User: Here are a target, a MerR-like DNA binding protein from Chitinophagaceae, and a starting antibody Fv.

Target: MPAELITVSEYCIHYHTDRAFIDALEQNGLITLTLVEEERFIPYDQLEELEWYSRLHRDLELNLEGIDVVRNLLQKIKSMQDHIRELEARLTQLRY

Starting design: VH: EVQLQQSGTVLARPGTSVKMSCKASGYIFTNFDMHWVKQRPGQGLEWIGSINPKSGYTNYKQKFKGKAKLTAVTSASTAYMEVNSLTNEDSAVYYCTRDGFDLTIQYWGQGTLVTVSA VL: DIQMTQTTSSLSASLGDRVTIGCRASQDVLFLLNWYQQKPDGAVRLLIYYASILQSGVPSRFSGSGSGTHFSLTISNLEQEDIGTYFCHQDVSDPDTFGSGTKLEIK

The predicted pose of the binder on its target:
Amino acid sequence: MPAELITVSEYCIHYHTDRAFIDALEQNGLITLTLVEEERFIPYDQLEELEWYSRLHRDLELNLEGIDVVRNLLQKIKSMQDHIRELEARLTQLRY
Amino acid sequence: EVQLQQSGTVLARPGTSVKMSCKASGYIFTNFDMHWVKQRPGQGLEWIGSINPKSGYTNYKQKFKGKAKLTAVTSASTAYMEVNSLTNEDSAVYYCTRDGFDLTIQYWGQGTLVTVSA
Amino acid sequence: DIQMTQTTSSLSASLGDRVTIGCRASQDVLFLLNWYQQKPDGAVRLLIYYASILQSGVPSRFSGSGSGTHFSLTISNLEQEDIGTYFCHQDVSDPDTFGSGTKLEIK
């Protein structure tokens, strides 16, 4: 079953992640932290996305700006793939 | 943690249909397409199609149009595939999959074995 | 459709060996080539994505190389747990297509 919440501090310790990186992601709107009793928590539904950003940073040595560019480009690629699929379906209908 | 749990093994007769399920957990089900992949015994993997669980929009490889039907029940976080008019060629392991944020196939169900025998 | 060819269908090697598995695309797929491992029990996982990037949790003895139409997966220092079937996969063009697989056995 999915976990509830994890503090930023706990996440950084368990996953060996720089807190400054997490803070920078939030400041630039790439993740949204939940504030409970003046402690910042990472919501369950953002853990996968956060891990993805961490891999881009760690494995590809991308800075925050590079991560944002990659994210936007992949969203555009997905959109284009969806559009191509729609066009191919229409072409198949015209041939039948 | 993202998990895809598939329904169990099916023994089927030729000419019948089978409907298999893929229950998702660990993510918001409506945010990602669900894909299906076929693997015949001793052979490679073949993409069947995908469904957007939010809109219900489906896309199929041409050879599977009319053969496979993909559906999803958002309230149950479950995708389904029905394969009709079964023949020996449909005997396979079927996987459901979900892409990661990088658009690679990152999560795989454990597979559903379908055996079609005369 | 883009055809993915793995000409070696099975390969036998000894523990500690260096093994290379090839994959050829019928069209340019740039660097958008992925490698998957299927264990004998049927479980599948991603090993390498975008031709050369190692997935989290995959041992560093795995590496990928190539671009365009010719790609390879290399396993250095082969271990018993590496038994399985290895598939290449392109996701440049729909439909996504896979190679036929290379079964790796240990003598």

How does the design sit?

Expert: It lies across the target's helices. All structures and binding effects here are computed, reflecting a model's judgment of the interface rather than measurement. Numbering is sequential along each chain; binder residues carry VH or VL, and unlabelled ones are the target's.

In CDR-H3, VH F101 rests against E48, E49 and W52, and VH L103 against L74, I77 and K78. E48 also forms a salt bridge with VH R98 and a hydrogen bond with VH Y107. The CDR-H1 backbone hydrogen-bonds to Y44, and VH D33 pairs with K78. On the light chain, VL I53 touches L60, VL Q55 hydrogen-bonds to R55 and VL D94 pairs with R85.

User: What happens with VH L103E and VH Q106A?

Expert: The design is expected to be a much weaker binder. VH L103 lies against L74, I77 and K78, while VH Q106 only grazes R55; after the change, the model cannot place the antibody reliably. Putting a charge on a largely hydrophobic patch is a plausible cause, though neither substitution is tested alone.

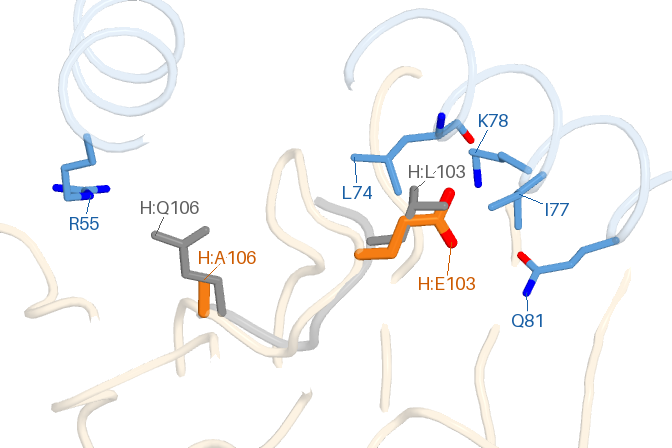
VH L103E and VH Q106A near R55, L74, I77, K78 and Q81, with old side chains gray, new ones orange and target residues blue. Dashes in these pictures mark polar contacts in a single prediction; a bond that most other predictions lack is treated as absent in the text.

User: And VH N59L with VL I53T?

Expert: In silico, this performs about as well as the start. Leucine at VH 59 leans on R85 just as asparagine does. Threonine at VL 53 gives up L60 and merely brushes R55, and VL Q55 loses its hydrogen bond. The pair tolerates these losses but is not kept.

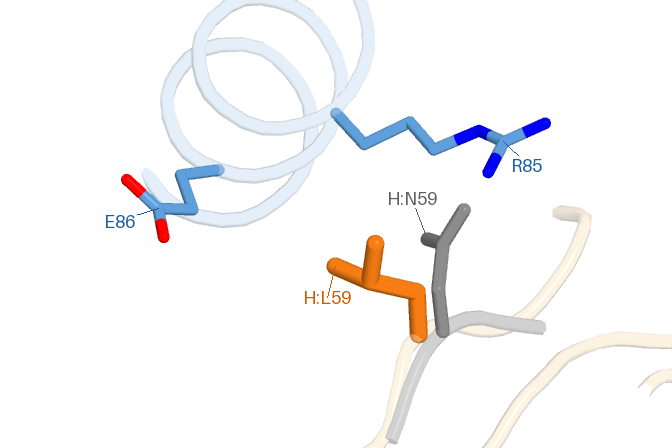
VH N59L beside R85 and E86.

User: What does VH F101R do?

Expert: It underperforms badly in silico. The ring's packing against E48, E49 and W52 gives way to an uncertain pose. Arginine might seem suited to the glutamates, but the site probably favors a flat, nonpolar surface over a complementary charge.

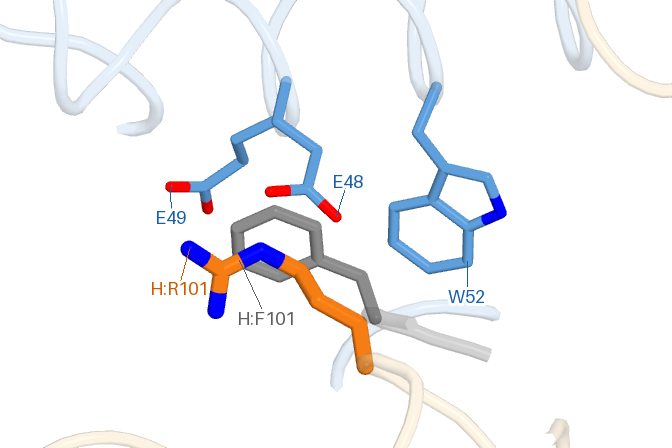
VH F101R with E48, E49 and W52.

User: How about VL Y50M?

Expert: Predicted binding is essentially unchanged. The tyrosine only skims L74 and methionine finds no lasting partner, so in this pose there seems little to lose. The starting design remains the best so far.

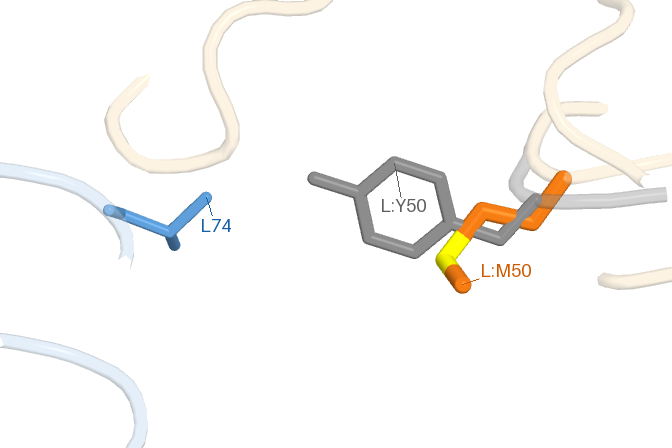
VL Y50M near L74.

User: What comes of VH N31D, VH N52R and VL Y49E together?

Expert: This design is expected to be a stronger binder, and becomes the best design so far. None of the old residues has a steady contact. Now VH R52 forms a salt bridge with D82 and hydrogen-bonds to Q81 and the K78 backbone, although it lies near the like-charged R85. VH D31 makes a backbone hydrogen bond with K78, and VL E49, a framework residue, pairs with R55.

Nearby, VH Y57 settles on R85, VL Y50 on L60 and VL I53 on D59, while the VH D33–K78 and VH Y107–E48 links disappear. Better charge matching probably helps, but this step cannot divide the credit.

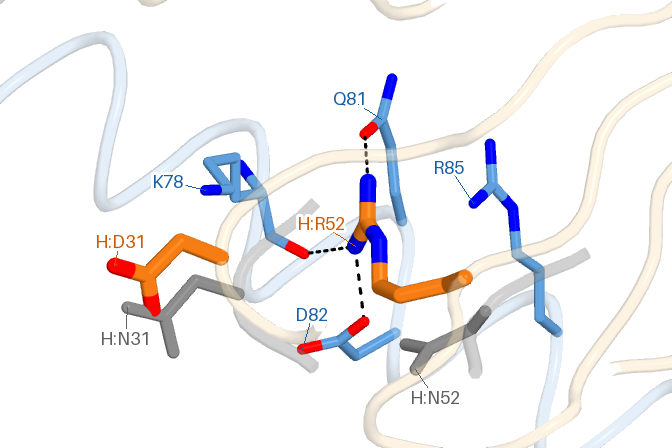
VH N52R and VH N31D with K78, Q81, D82 and R85, the old binder laid onto the new pose.

User: From there, what about VH F101L with VH D102L?

Expert: A far weaker binder is expected. Beforehand, VH F101 covers E48, E49 and W52, and VH D102 lightly touches W52 and L74; with two leucines, no dependable pose emerges. A greasier loop apparently does not replace the ring, though either substitution could contribute.

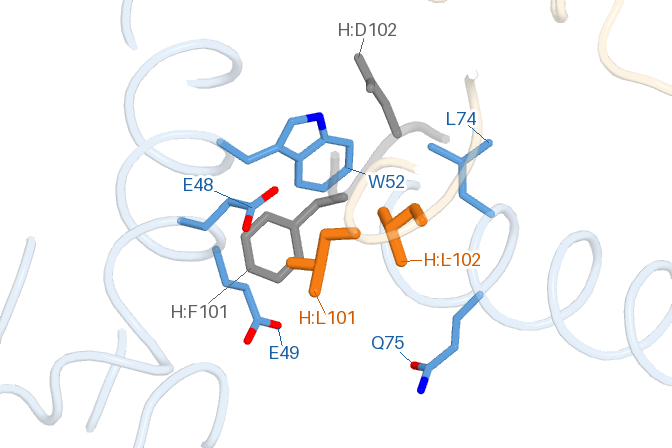
VH F101L and VH D102L near E48, E49, W52, L74 and Q75.

User: What if the step is VH R52N, VH Y57I and VL E49Y?

Expert: It underperforms the best design so far in silico. The two reversions remove the VH R52 network and the salt bridge to R55, and isoleucine at VH 57 just grazes E86, where tyrosine covers both R85 and E86. The pose shifts, restoring the VH D33–K78 and VH Y107–E48 links, which apparently do not compensate.

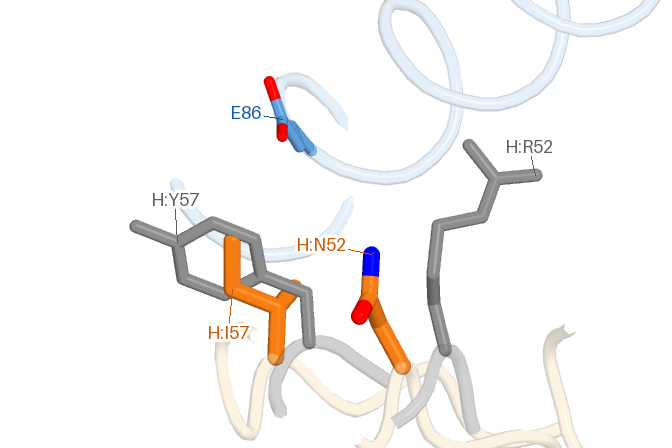
VH R52N and VH Y57I with E86, the old binder laid onto the new pose.

User: How do VH D33E and VL Y50R fare?

Expert: They are expected to make a much weaker binder. VH D33 now pairs with R85, and glutamate preserves that bridge. Arginine at VL 50 only brushes L56 and L60, whereas tyrosine sits against L60, and VL I53 loses D59. A charge beside two leucines is the likelier problem, but it is not isolated.

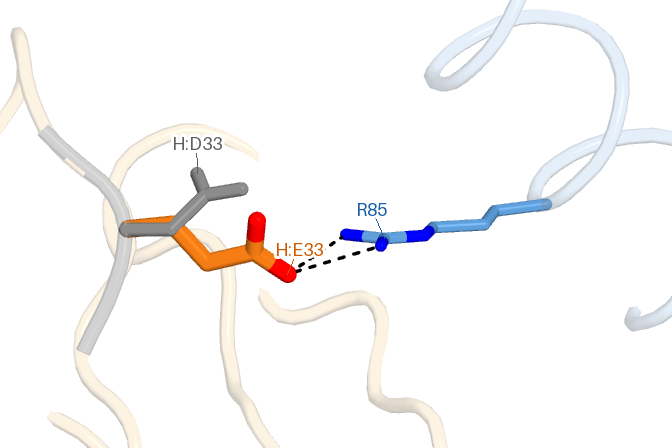
VH D33E beside R85.

User: And VH R52Y with VH Y57K?

Expert: In silico, the pair underperforms by a wide margin. Tyrosine at VH 52 leans on K78 but supplies neither the D82 salt bridge nor the hydrogen bonds. Lysine at VH 57 scarcely reaches D82 and E86, and the ring's packing on R85 and E86 is gone. Swapping the charged and aromatic roles seems to suit neither site.

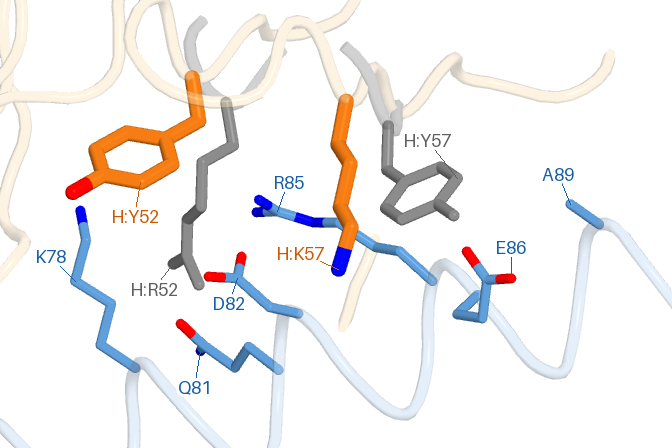
VH R52Y and VH Y57K near K78, Q81, D82, R85, E86 and A89.

User: What does VH F101L do by itself?

Expert: Even alone, it is expected to be a far weaker binder. Leucine touches the same E48, E49 and W52, and VH Y107 regains its bond to E48, so the contacts do not explain the drop. Perhaps an aromatic face fits beside W52 better than a branched chain does.

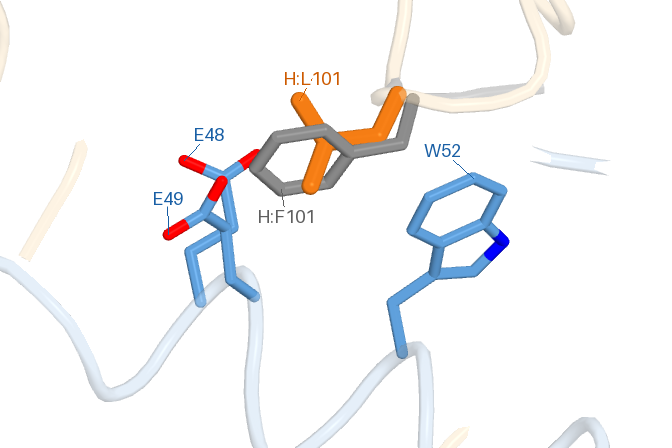
VH F101L with E48, E49 and W52.

User: And VL E49Y by itself?

Expert: This reversion underperforms in silico. Tyrosine still hydrogen-bonds to R55, but the salt bridge is lost. With nothing else substituted, the step shows that glutamate is preferred here, probably because it answers the arginine's charge.

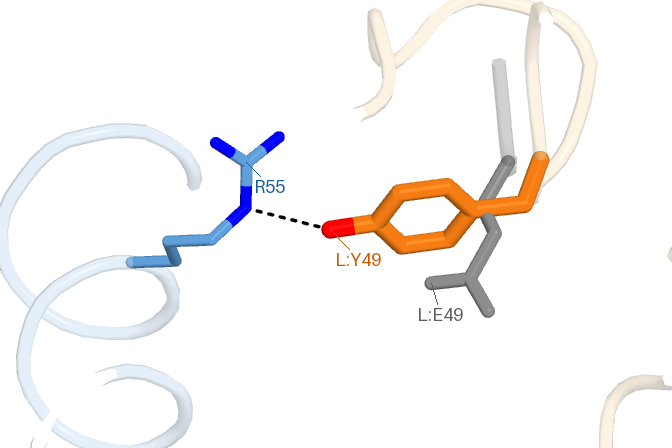
VL E49Y beside R55.

User: What is the effect of VL Y50S?

Expert: The result is expected to be a weaker binder. Serine loses the tyrosine's contact with L60, and VL I53 comes away from D59. The position tolerates methionine in the starting design, where the ring is hardly engaged; its bulk seems to matter once it lies against L60.

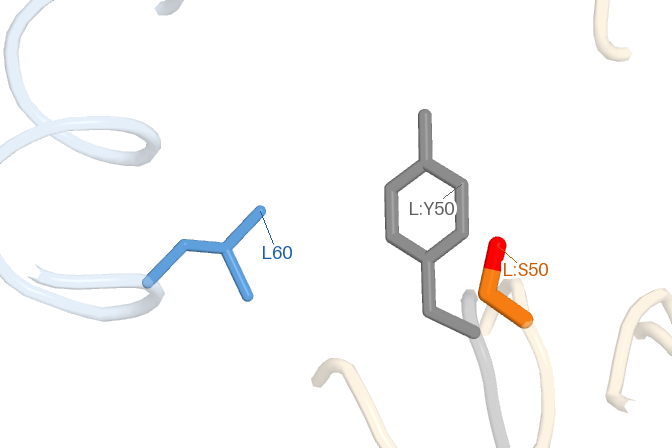
VL Y50S near L60.

User: How about VL I53S?

Expert: It outperforms in silico and is carried forward. Isoleucine packs against D59 and L60; serine lets go of L60 but hydrogen-bonds to D59. VL Y50 also gains a hydrogen bond to W52 and contact with L56. A small hydroxyl probably suits the aspartate and leaves the tyrosine room to settle. Threonine brings no such bond or gain earlier, but in a different background and with a second substitution.

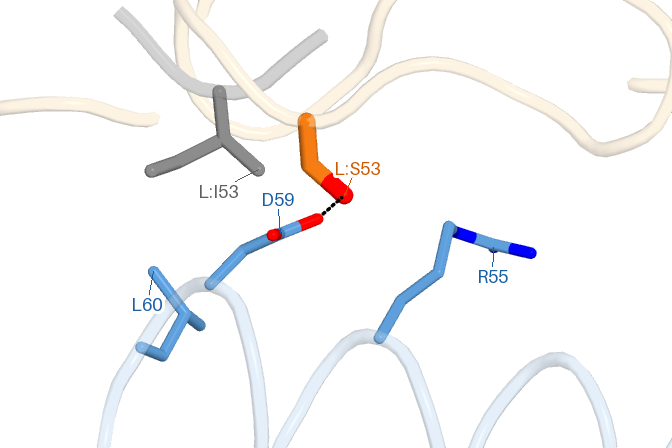
VL I53S with R55, D59 and L60.

User: What happens on adding VH S55N and VH Q106L?

Expert: A stronger binder is expected, making this the best design so far. Both old residues only graze the target. Asparagine at VH 55 reaches D82 with a hydrogen bond, and leucine at VH 106 packs against E48, plausibly along its nonpolar stem. Either or both may account for the gain.

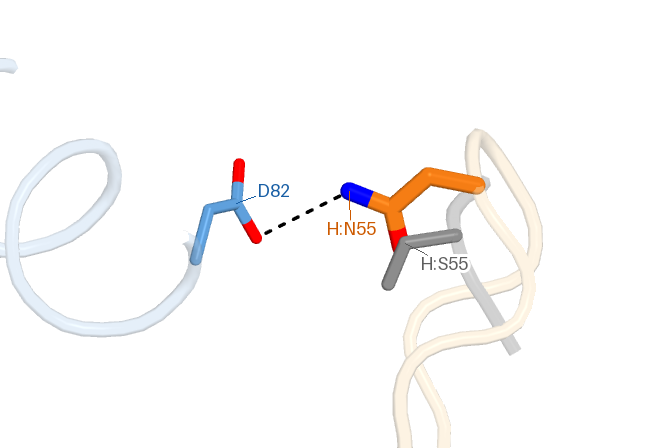
VH S55N beside D82.

User: What about VH D31P, VH R98H and VL L54V?

Expert: The trio underperforms heavily in silico. Histidine at VH 98 loses the arginine's salt bridge to E48, the likeliest cause, since it is shorter and mostly uncharged. Proline at VH 31 makes a backbone hydrogen bond to K78, which aspartate by now barely reaches, and VL 54 skims R55, R58 and D59 either way. New contacts elsewhere, including a VH D33–R85 bridge, do not offset the loss.

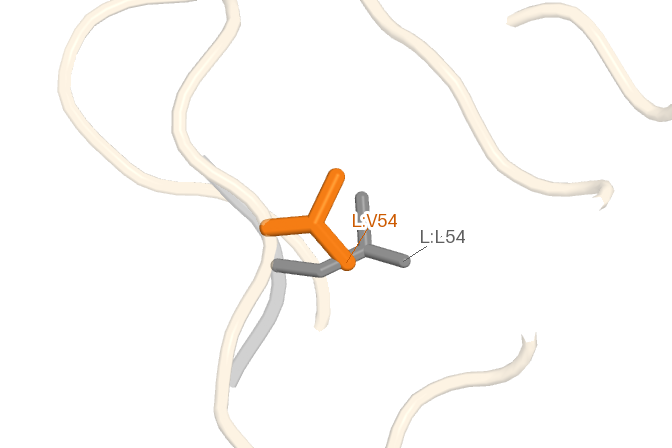
VL L54V, with no target residue close enough to be drawn.

User: And VL S56F with VL D96Q?

Expert: The design holds about level in silico and is not kept. Phenylalanine trades the serine's hydrogen bond to E51 for packing against Y15, E51, S54 and R55, and VL S53 gains a bond to R55. VL 96 has no steady contact in either form. Touching more of the target does not guarantee better predicted binding.

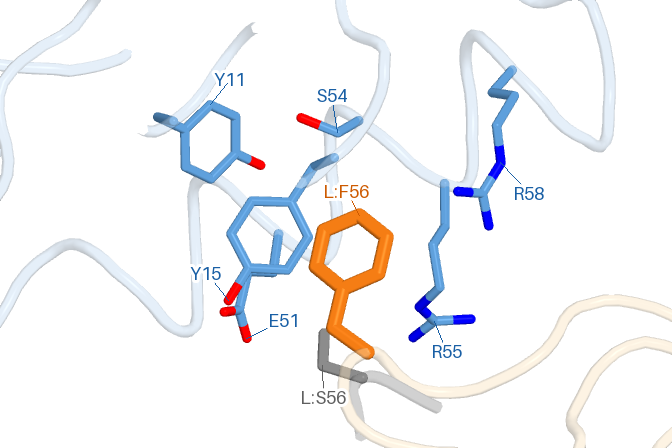
VL S56F among Y11, Y15, E51, S54, R55 and R58.

User: How do VH F101V and VL S56D compare?

Expert: They are expected to give a weaker binder. Valine keeps E49 and W52 but loses E48. Aspartate at VL 56 touches Y15 and pairs with R55, yet replaces the hydrogen bond to E51 with a like-charge encounter. Both could cost something, and the contacts leave unclear why the drop is milder than with VH F101L.

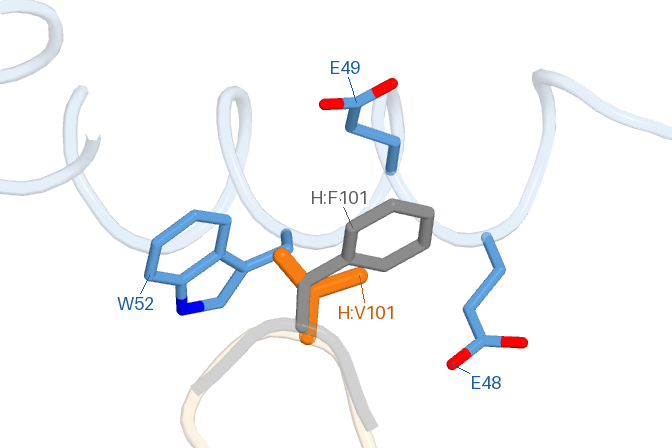
VH F101V with E48, E49 and W52.

User: Which design is best overall, and what does this target want?

Expert: The best carries VH N31D, N52R, S55N and Q106L with VL Y49E and I53S. It far outperforms the start in silico, with a confidently modelled interface.

Final design: VH: EVQLQQSGTVLARPGTSVKMSCKASGYIFTDFDMHWVKQRPGQGLEWIGSIRPKNGYTNYKQKFKGKAKLTAVTSASTAYMEVNSLTNEDSAVYYCTRDGFDLTILYWGQGTLVTVSA VL: DIQMTQTTSSLSASLGDRVTIGCRASQDVLFLLNWYQQKPDGAVRLLIEYASSLQSGVPSRFSGSGSGTHFSLTISNLEQEDIGTYFCHQDVSDPDTFGSGTKLEIK

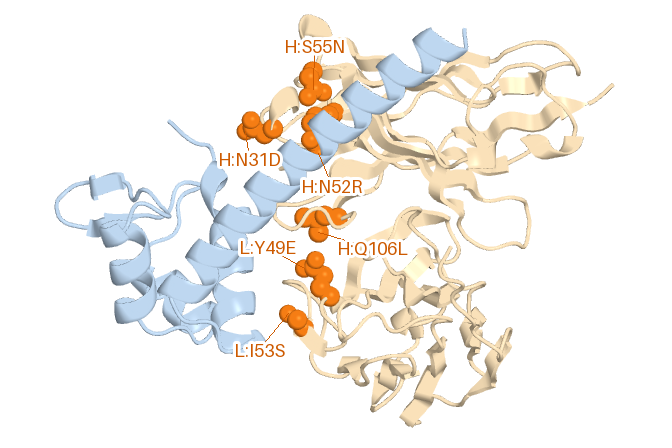
The whole final complex, target pale blue and binder pale orange, with side chains that differ from the start as orange spheres.

The predictions favor an aromatic and hydrophobic center: phenylalanine at VH 101 against E48, E49 and W52, and tyrosine at VL 50 against L56 and L60, bonded to W52. Around it they favor matched charge, with glutamate at VL 49 for R55, and a small hydroxyl at VL 53 for D59.

Evidence from combined substitutions also supports leucine at VH 103 on L74 and K78, arginines at VH 52 for D82 and VH 98 for E48, and tyrosine at VH 57 over R85 and E86. Asparagine at VH 55 and leucine at VH 106 help as a pair.

The predictions argue against replacing the VH F101 ring, shrinking VL Y50 once it is engaged, or giving up the salt bridges to R55, D82 and E48. They also suggest keeping charges off the leucine patches and avoiding an acid beside E51.